The target is a cyclic nucleotide-binding domain protein from Actinomycetes.

Target sequence: MTGPLLLPGLSDAARARLAELSTPAFWVPDEIVFHEGEPARRCWVLRSGRVLLSTAVPGRGDVVIETLGGGDVLGWSWLQPPRVWSFGARAAQSTEALQLDVADLQEAAERDPAFGYAVVRAMSGLLLDRLQATRARLLDLYANPGAS

Starting minibinder sequence: SIAEMQRLLEMQQRITAEAHAEIAQAAEDEAGAGGESPEERFRRRPEHYRSLLEILAFMAHFLDAQYRRILEQ

Backbone model:
């Protein structure tokens, strides 16, 4: 059994089922993964490479706010309305990922709530880590106003 | 404003503490607390799935808000 999905804390059975729901994705350097404002119907677990999240800022052009690498989840905007990408995503280098269709995940979770719980718990751990890292960035801006 | 940023961080801290506690409880349960699988325990308490999903959605919302605040600095 291959285990292409790297969500920590999943049982072997849950990991295998996630792998069955996934398809491989690959981007070359500078390839657009998605545009800001497009419908958010997928998410990805990055296996290798680097993805930049960015948005256009008046007077500053396209500003990168975050960089994602192997082990990260790309795409959280499907979780709440309006379910459109809050930022654009572009590959900074050759990047490989497992792609998950949100509707397929939701259908599988409805049919098997224990599986749904396991997936959401694993995703929550990763999102919690991201929130804590981002909080540290905000606190640093507090401590050093004008340093940028 | 600084006051708005502080309120956002406080709310985010509460929500992430709730998610952290739920994740820690699930991990403790999986460490073999009684022979019953986590899946069997979960089948008896489906409201936990919905609650955790709502917390996950809320965390995604706050992550976007934090990114927007950083861009505004």
């Amino acid at each position: 059994m291959t285990g292409p999905l790297l969500l920590p804390g999943l049982s072997d059975a849950a990991r295998a089922r996630l792998a069955e729901l996934s398809t491989p994705a690959f981007w070359v350097p500078d390839e657009i993964v998605f545009h800001e404002g497009e419908p958010a119907r997928r998410c990805w677990v990055l296996r290798s490479g680097r993805v930049l999240l960015s948005t256009a800022v008046p007077g500053r052009g396209d500003v990168v706010i975050e960089t994602l690498g192997g082990g990260d989840v790309l795409g959280w905007s499907w979780l709440q309305p309006p379910r459109v990408w809050s930022f654009g995503a572009r590959a900074a280098q050759s990047t490989e990922a497992l792609q998950l269709d949100v509707a397929d995940l939701q259908e599988a979770a409805e049919r098997d709530p224990a599986f749904g719980y396991a997936v959401v718990r694993a995703m929550s751990g990763l999102l919690l880590d991201r929130l804590q890292a981002t909080r540290a960035r905000l606190l640093d801006l507090y401590a050093n106003p004008g340093a940028s | 404003s600084i006051a708005e940023m502080q309120r956002l961080l406080e709310m985010q801290q509460r929500i992430t503490a709730e998610a952290h506690a739920e994740i820690a409880q699930a991990a403790e349960d999986e460490a073999g607390a009684g022979g019953e699988s986590p899946e069997e325990r979960f089948r008896r308490r489906p409201e936990h799935y919905r609650s955790l999903l709502e917390i996950l959605a809320f965390m995604a919302h706050f992550l976007d808000a934090q990114y927007r605040r950083i861009l505004e600095q």

All structures and binding effects described here are computed predictions, not experimental measurements.

The first mutant changes E to Y at position 39, in the binder's second helix, and ranks far worse than the starting design, our initial reference. The glutamate rests against target A114, but with tyrosine the binder cannot be placed reliably. A bulky ring may fit poorly here, though there are no trustworthy contacts to confirm that.

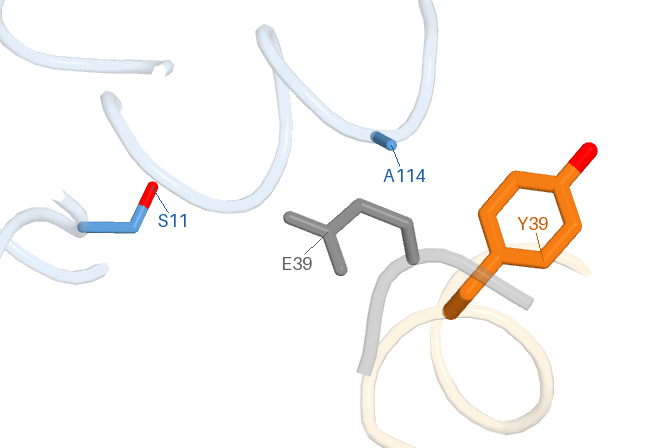
E to Y at position 39, with the old side chain gray, the new one orange, and target S11 and A114 blue. In every panel, a dashed line is a polar contact in that particular model; the description keeps to bonds found in a majority of the models.

R to M at position 68, near the end of the second helix, is predicted to be very harmful. The arginine forms a salt bridge with target E36, hydrogen-bonds to the backbone of target S86 and lies against target F87. Methionine has no comparable polar tip, so lost polar anchoring is a plausible cause, but the mutant's binding mode is too uncertain to inspect.

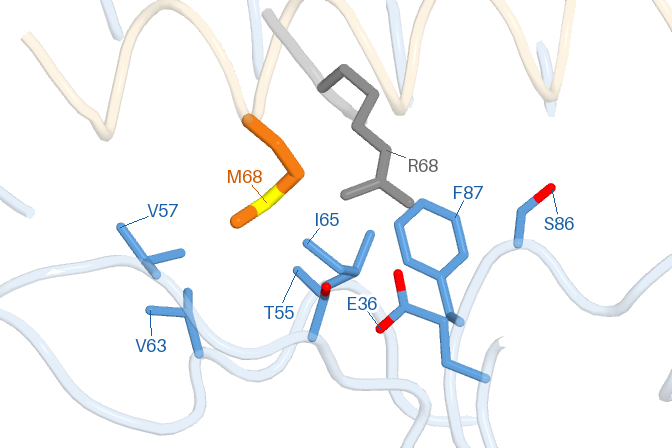
R to M at position 68, with target residues including E36, S86 and F87.

Next door, R to F at position 69 ranks far better and becomes the reference. Both side chains touch target L138, and a phenyl ring probably suits that nonpolar neighbor better than a charged group does. The binder's first helix also gains contacts: M5 reaches target L141, while Q12 and D29 hydrogen-bond to target R135 and Y117, respectively. Some of the benefit may therefore be indirect.

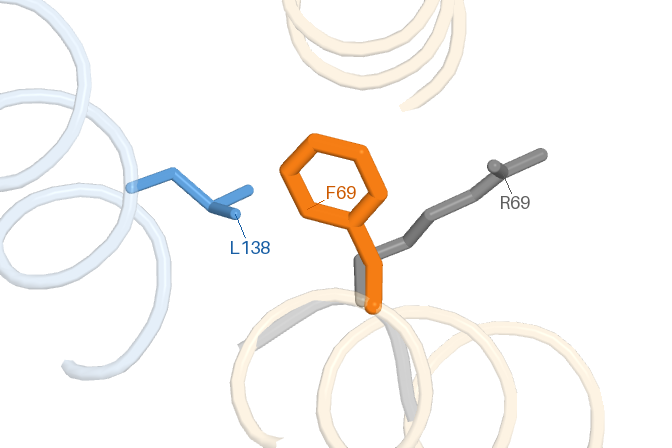
R to F at position 69, beside target L138.

In the first helix, M to Y at position 5 is predicted to be harmful. Methionine sits against target L141 and Y142. Tyrosine keeps the latter but trades the former for target L138, hydrogen-bonding to its backbone. Although binder F69 now reaches target Y142, binder Q6 loses its hydrogen bond to that residue, and binder L9 and I23 lose touch with target R135 and R121. Accommodating the rigid ring seems to unsettle the helix.

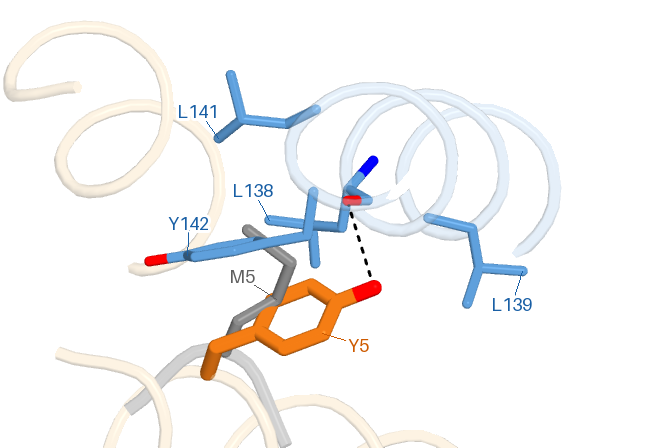
M to Y at position 5, among target L138, L139, L141 and Y142.

One turn along, L to W at position 9 ranks far worse. Leucine nestles among target R135, L138 and L139, whereas tryptophan misses L138 despite its size. The hydrogen bonds from binder Q6, Q12 and D29 to the target also disappear, suggesting that the indole is too large for the first helix to seat as before.

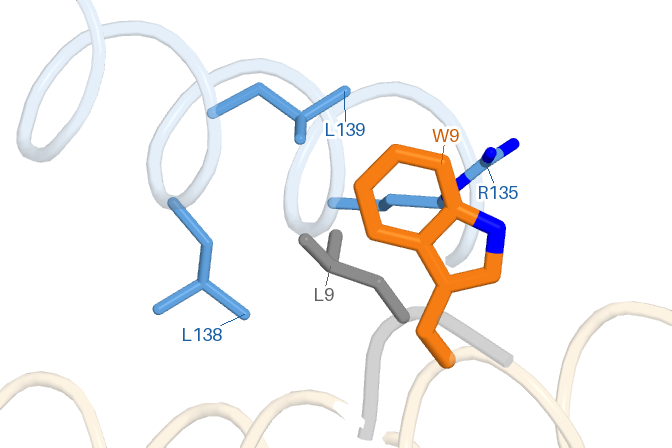
L to W at position 9, with target R135, L138 and L139.

The mutation H to F at position 20, midway along the first helix, is predicted to be strongly harmful. Phenylalanine preserves the histidine's contact with target L128 and adds target Q132, but binder I23 and E30 part from target R121 and A118. The smaller, polar ring may suit this spot better, although these modest changes do not explain so large a penalty.

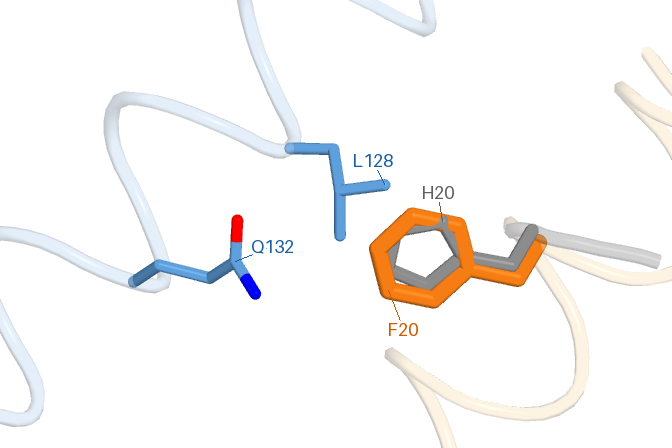
H to F at position 20, near target L128 and Q132.

Back in the second helix, Y to W at position 49 ranks worse. Tyrosine covers G116, Y117 and V120 on a target helix, where the glycine leaves room for a flat ring. Tryptophan gives up target V120, and binder I23 and D29 lose target R121 and Y117, though binder F62 gains target L131. The wider ring probably matches this surface less well.

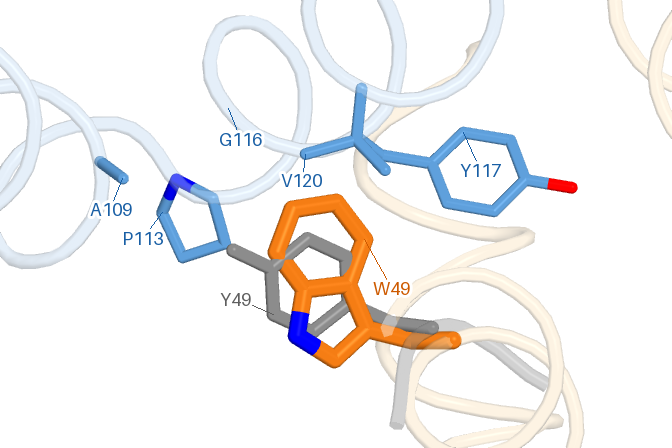
Y to W at position 49, with target A109, P113, G116, Y117 and V120.

F to L at position 62, also in the second helix, is predicted to be helpful and joins F69 in the reference. Phenylalanine only grazes target L131, while leucine settles against it, presumably because the branched shape fits more closely. Binder Q12 also meets target L131, and binder P46 and Y49 reach target P113 and A109. These gains apparently outweigh the loss of binder M5 and L9 contacts with target L141 and L139, and of binder Q12's hydrogen bond to target R135.

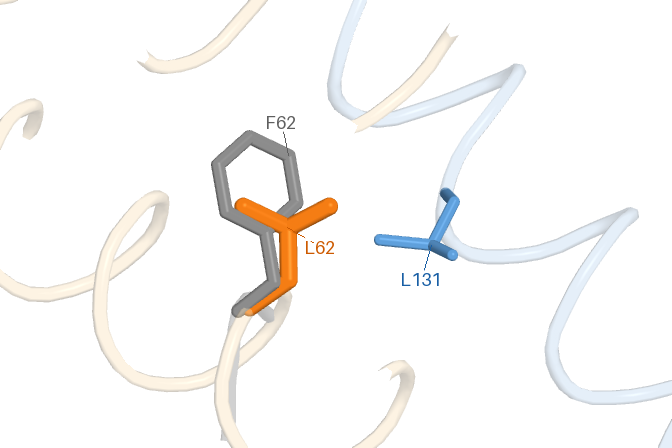
F to L at position 62, beside target L131.

With Y to V at position 67, the mutant ranks about level with the reference, which stays as it is. The second-helix tyrosine spans target I65, E66, F87 and T134 and hydrogen-bonds to the glutamate. Valine retains only target I65 and F87, and binder L63 and I70 lose target L127 and I65. A small nonpolar contact may thus supply most of what this position needs.

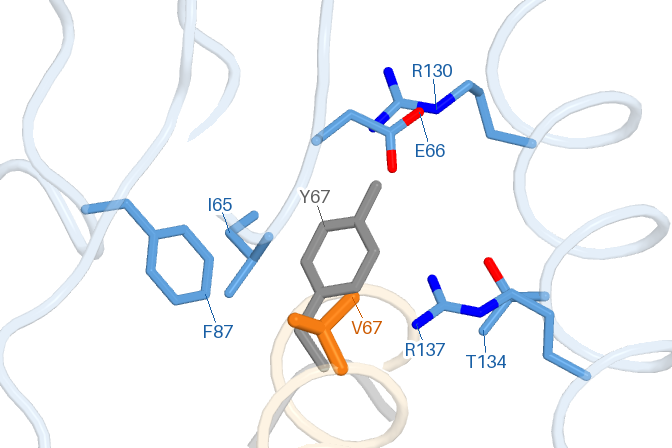
Y to V at position 67, with target residues including I65, E66, F87 and T134.

Y to F at position 49 is predicted to be harmless, but is not carried forward. The ring still covers target A109, G116, Y117 and V120, so its hydroxyl appears dispensable. Taken with the tryptophan mutant, this points to ring size and shape as what matters. The salt bridge from binder R50 to target E110 vanishes at no evident cost.

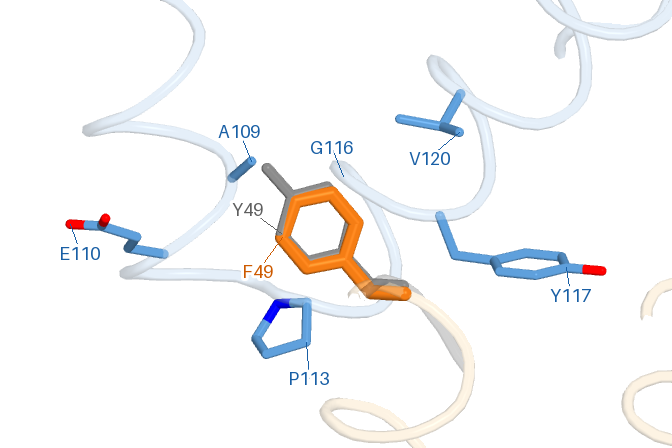
Y to F at position 49, with target A109, E110, G116, Y117 and V120.

Early in the second helix, P to Q at position 46 ranks better and enters the reference alongside L62 and F69. Proline simply touches target P113. Glutamine holds that contact and extends a hydrogen bond to target E110. Around it, binder F42 and R45 close on target P113, and binder Y49 on target E110. The new bond probably helps, as may restoring the backbone NH that proline lacks within a helix.

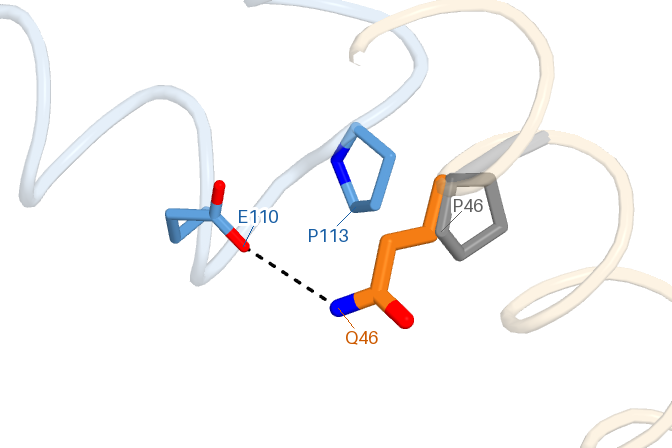
P to Q at position 46, beside target E110 and P113.

Repeated on this new reference, Y to F at position 49 leaves the ranking essentially unchanged, and tyrosine stays. Phenylalanine keeps target A109, G116, Y117 and V120 but no longer reaches target E110, and binder R45 slips off target P113. Even with binder Q46 nearby, the hydroxyl seems to add little.

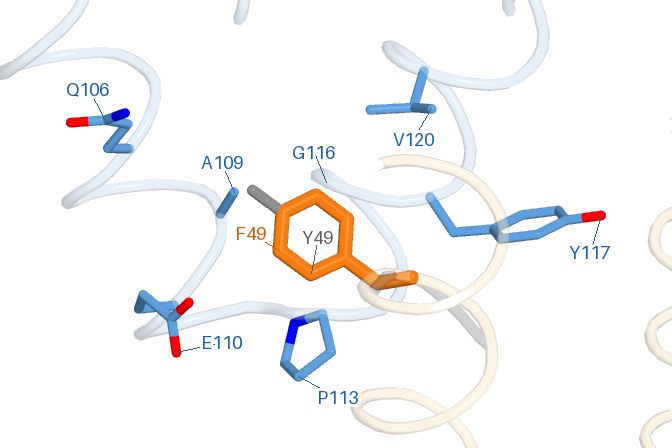
Y to F at position 49, with target residues including Q106, A109, E110, Y117 and V120.

The mutation R to Y at position 68 is predicted to be harmless, and the reference keeps arginine. Tyrosine forfeits the salt bridge to target E36 but preserves both the backbone hydrogen bond to target S86 and the contact with target F87. Since methionine fares so badly here, donating that hydrogen bond may matter more than charge. New backbone hydrogen bonds from binder S1 and I2 to target Y142 could also compensate.

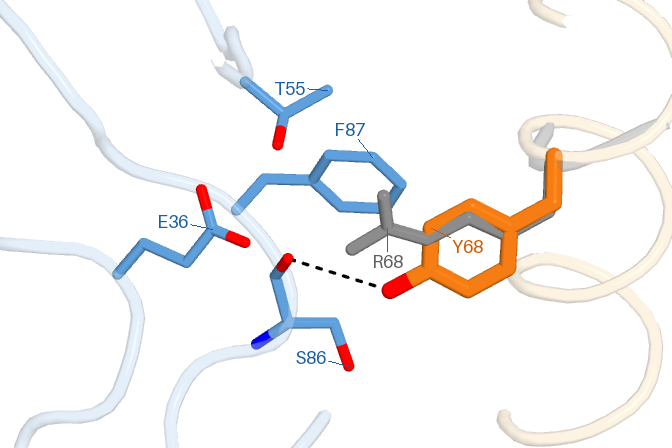
R to Y at position 68, with target E36, T55, S86 and F87.

In the first helix, Q to K at position 12 ranks about the same and is not retained. Glutamine lies against target L131 and R135, hydrogen-bonding to the leucine's backbone. Lysine stays against target L131 but bonds to target Q132 instead, while binder L63 loses target T134. One polar partner appears to stand in for the other.

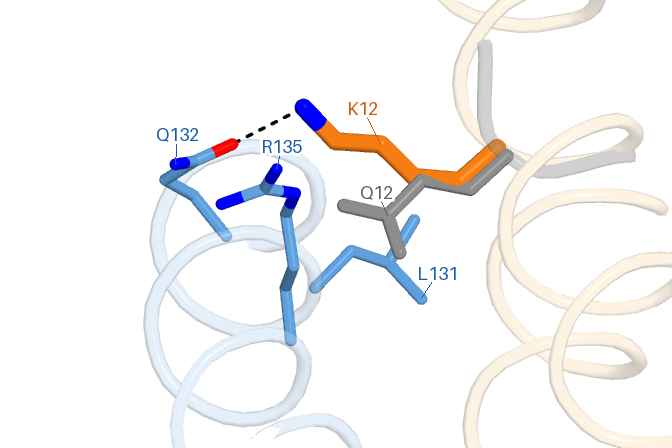
Q to K at position 12, among target L131, Q132 and R135.

L to V at position 56, in the middle of the second helix, is predicted to be harmless, with no gain to carry forward. Leucine contacts target L79, V120, M123, S124 and L127, and the shorter valine reaches all but the last. Binder R45 loses target P113, and binder L63 loses target L127 and T134. Binder L53 now meets target V120, which may partly offset those losses.

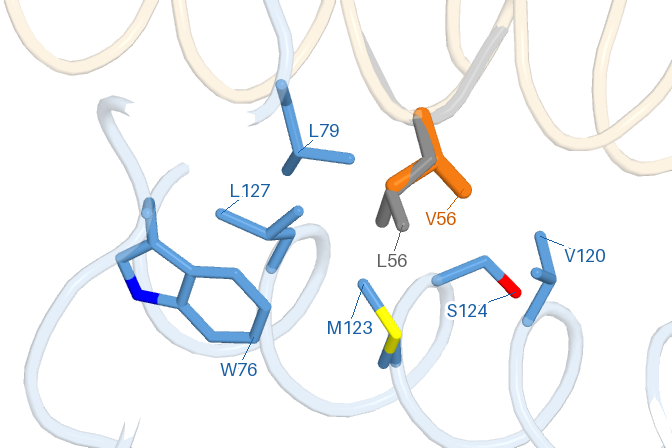
L to V at position 56, with target L79, V120, M123, S124 and L127.

A turn earlier, L to I at position 53 ranks neither better nor worse, so leucine remains. Isoleucine makes fuller contact with target L79 and V120, which leucine only brushes. However, binder Y49, A60 and H61 lose target E110, L79 and Q80, respectively, so the packing looks redistributed more than improved.

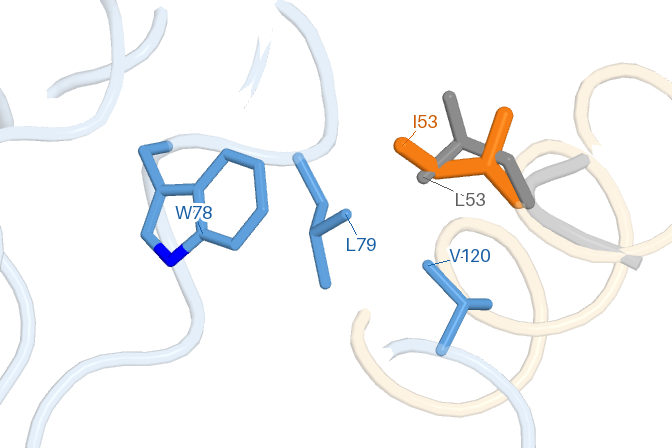
L to I at position 53, near target W78, L79 and V120.

At the start of the first helix, I to L at position 2 is predicted to be harmless and leaves the reference unchanged. Either isomer leans on target Y142, and nothing else changes at the interface. This contact seems indifferent to where the side chain branches.

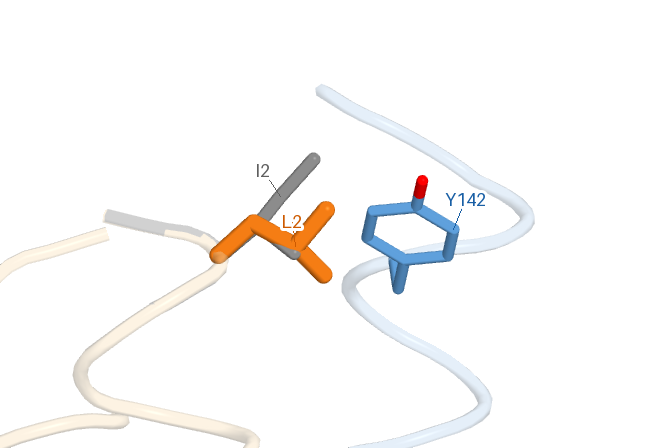
I to L at position 2, beside target Y142.

E to Q at position 22, further along that helix, ranks on a par with the reference and is not adopted. Glutamate scarcely reaches target Y117, whereas glutamine rests against it and forms a hydrogen bond. Such a bond may earn little if it merely replaces bonds to water.

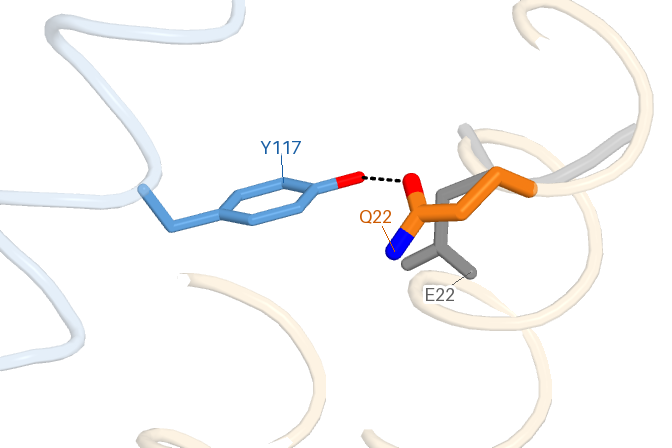
E to Q at position 22, beside target Y117.

The best design overall combines P to Q at position 46, F to L at position 62 and R to F at position 69. It ranks far better than the start, and its interface is predicted with confidence.

Final sequence: SIAEMQRLLEMQQRITAEAHAEIAQAAEDEAGAGGESPEERFRRRQEHYRSLLEILAFMAHLLDAQYRFILEQ

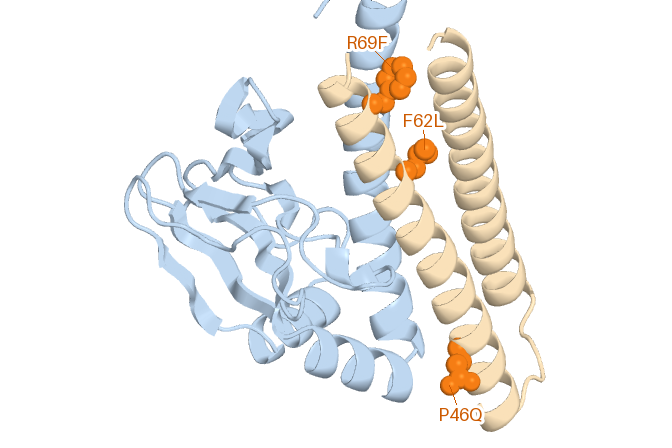
The final complex, with the target pale blue, the binder pale orange and the side chains that differ from the start as orange spheres.

For this target, the predictions favor a binder whose second helix presents a largely nonpolar face, with L52, L56, M59, L63 and I70 following the target's helical surface from Y117 to L141. Along that face they prefer leucine at binder position 62 against target L131, phenylalanine at 69 against target L138, and tyrosine or phenylalanine at 49 over target G116 and V120. Valine is tolerated at binder position 56 or 67. Polar anchors flank this face: glutamine at binder position 46 for target E110, and a hydrogen-bond donor at 68, arginine or tyrosine, for the backbone of target S86.

The predictions disfavor methionine at binder position 68, tyrosine at 39 and tryptophan at 49. In the binder's first helix they favor keeping M5, L9 and H20 over the larger aromatics tried, each of which costs contacts elsewhere along that helix.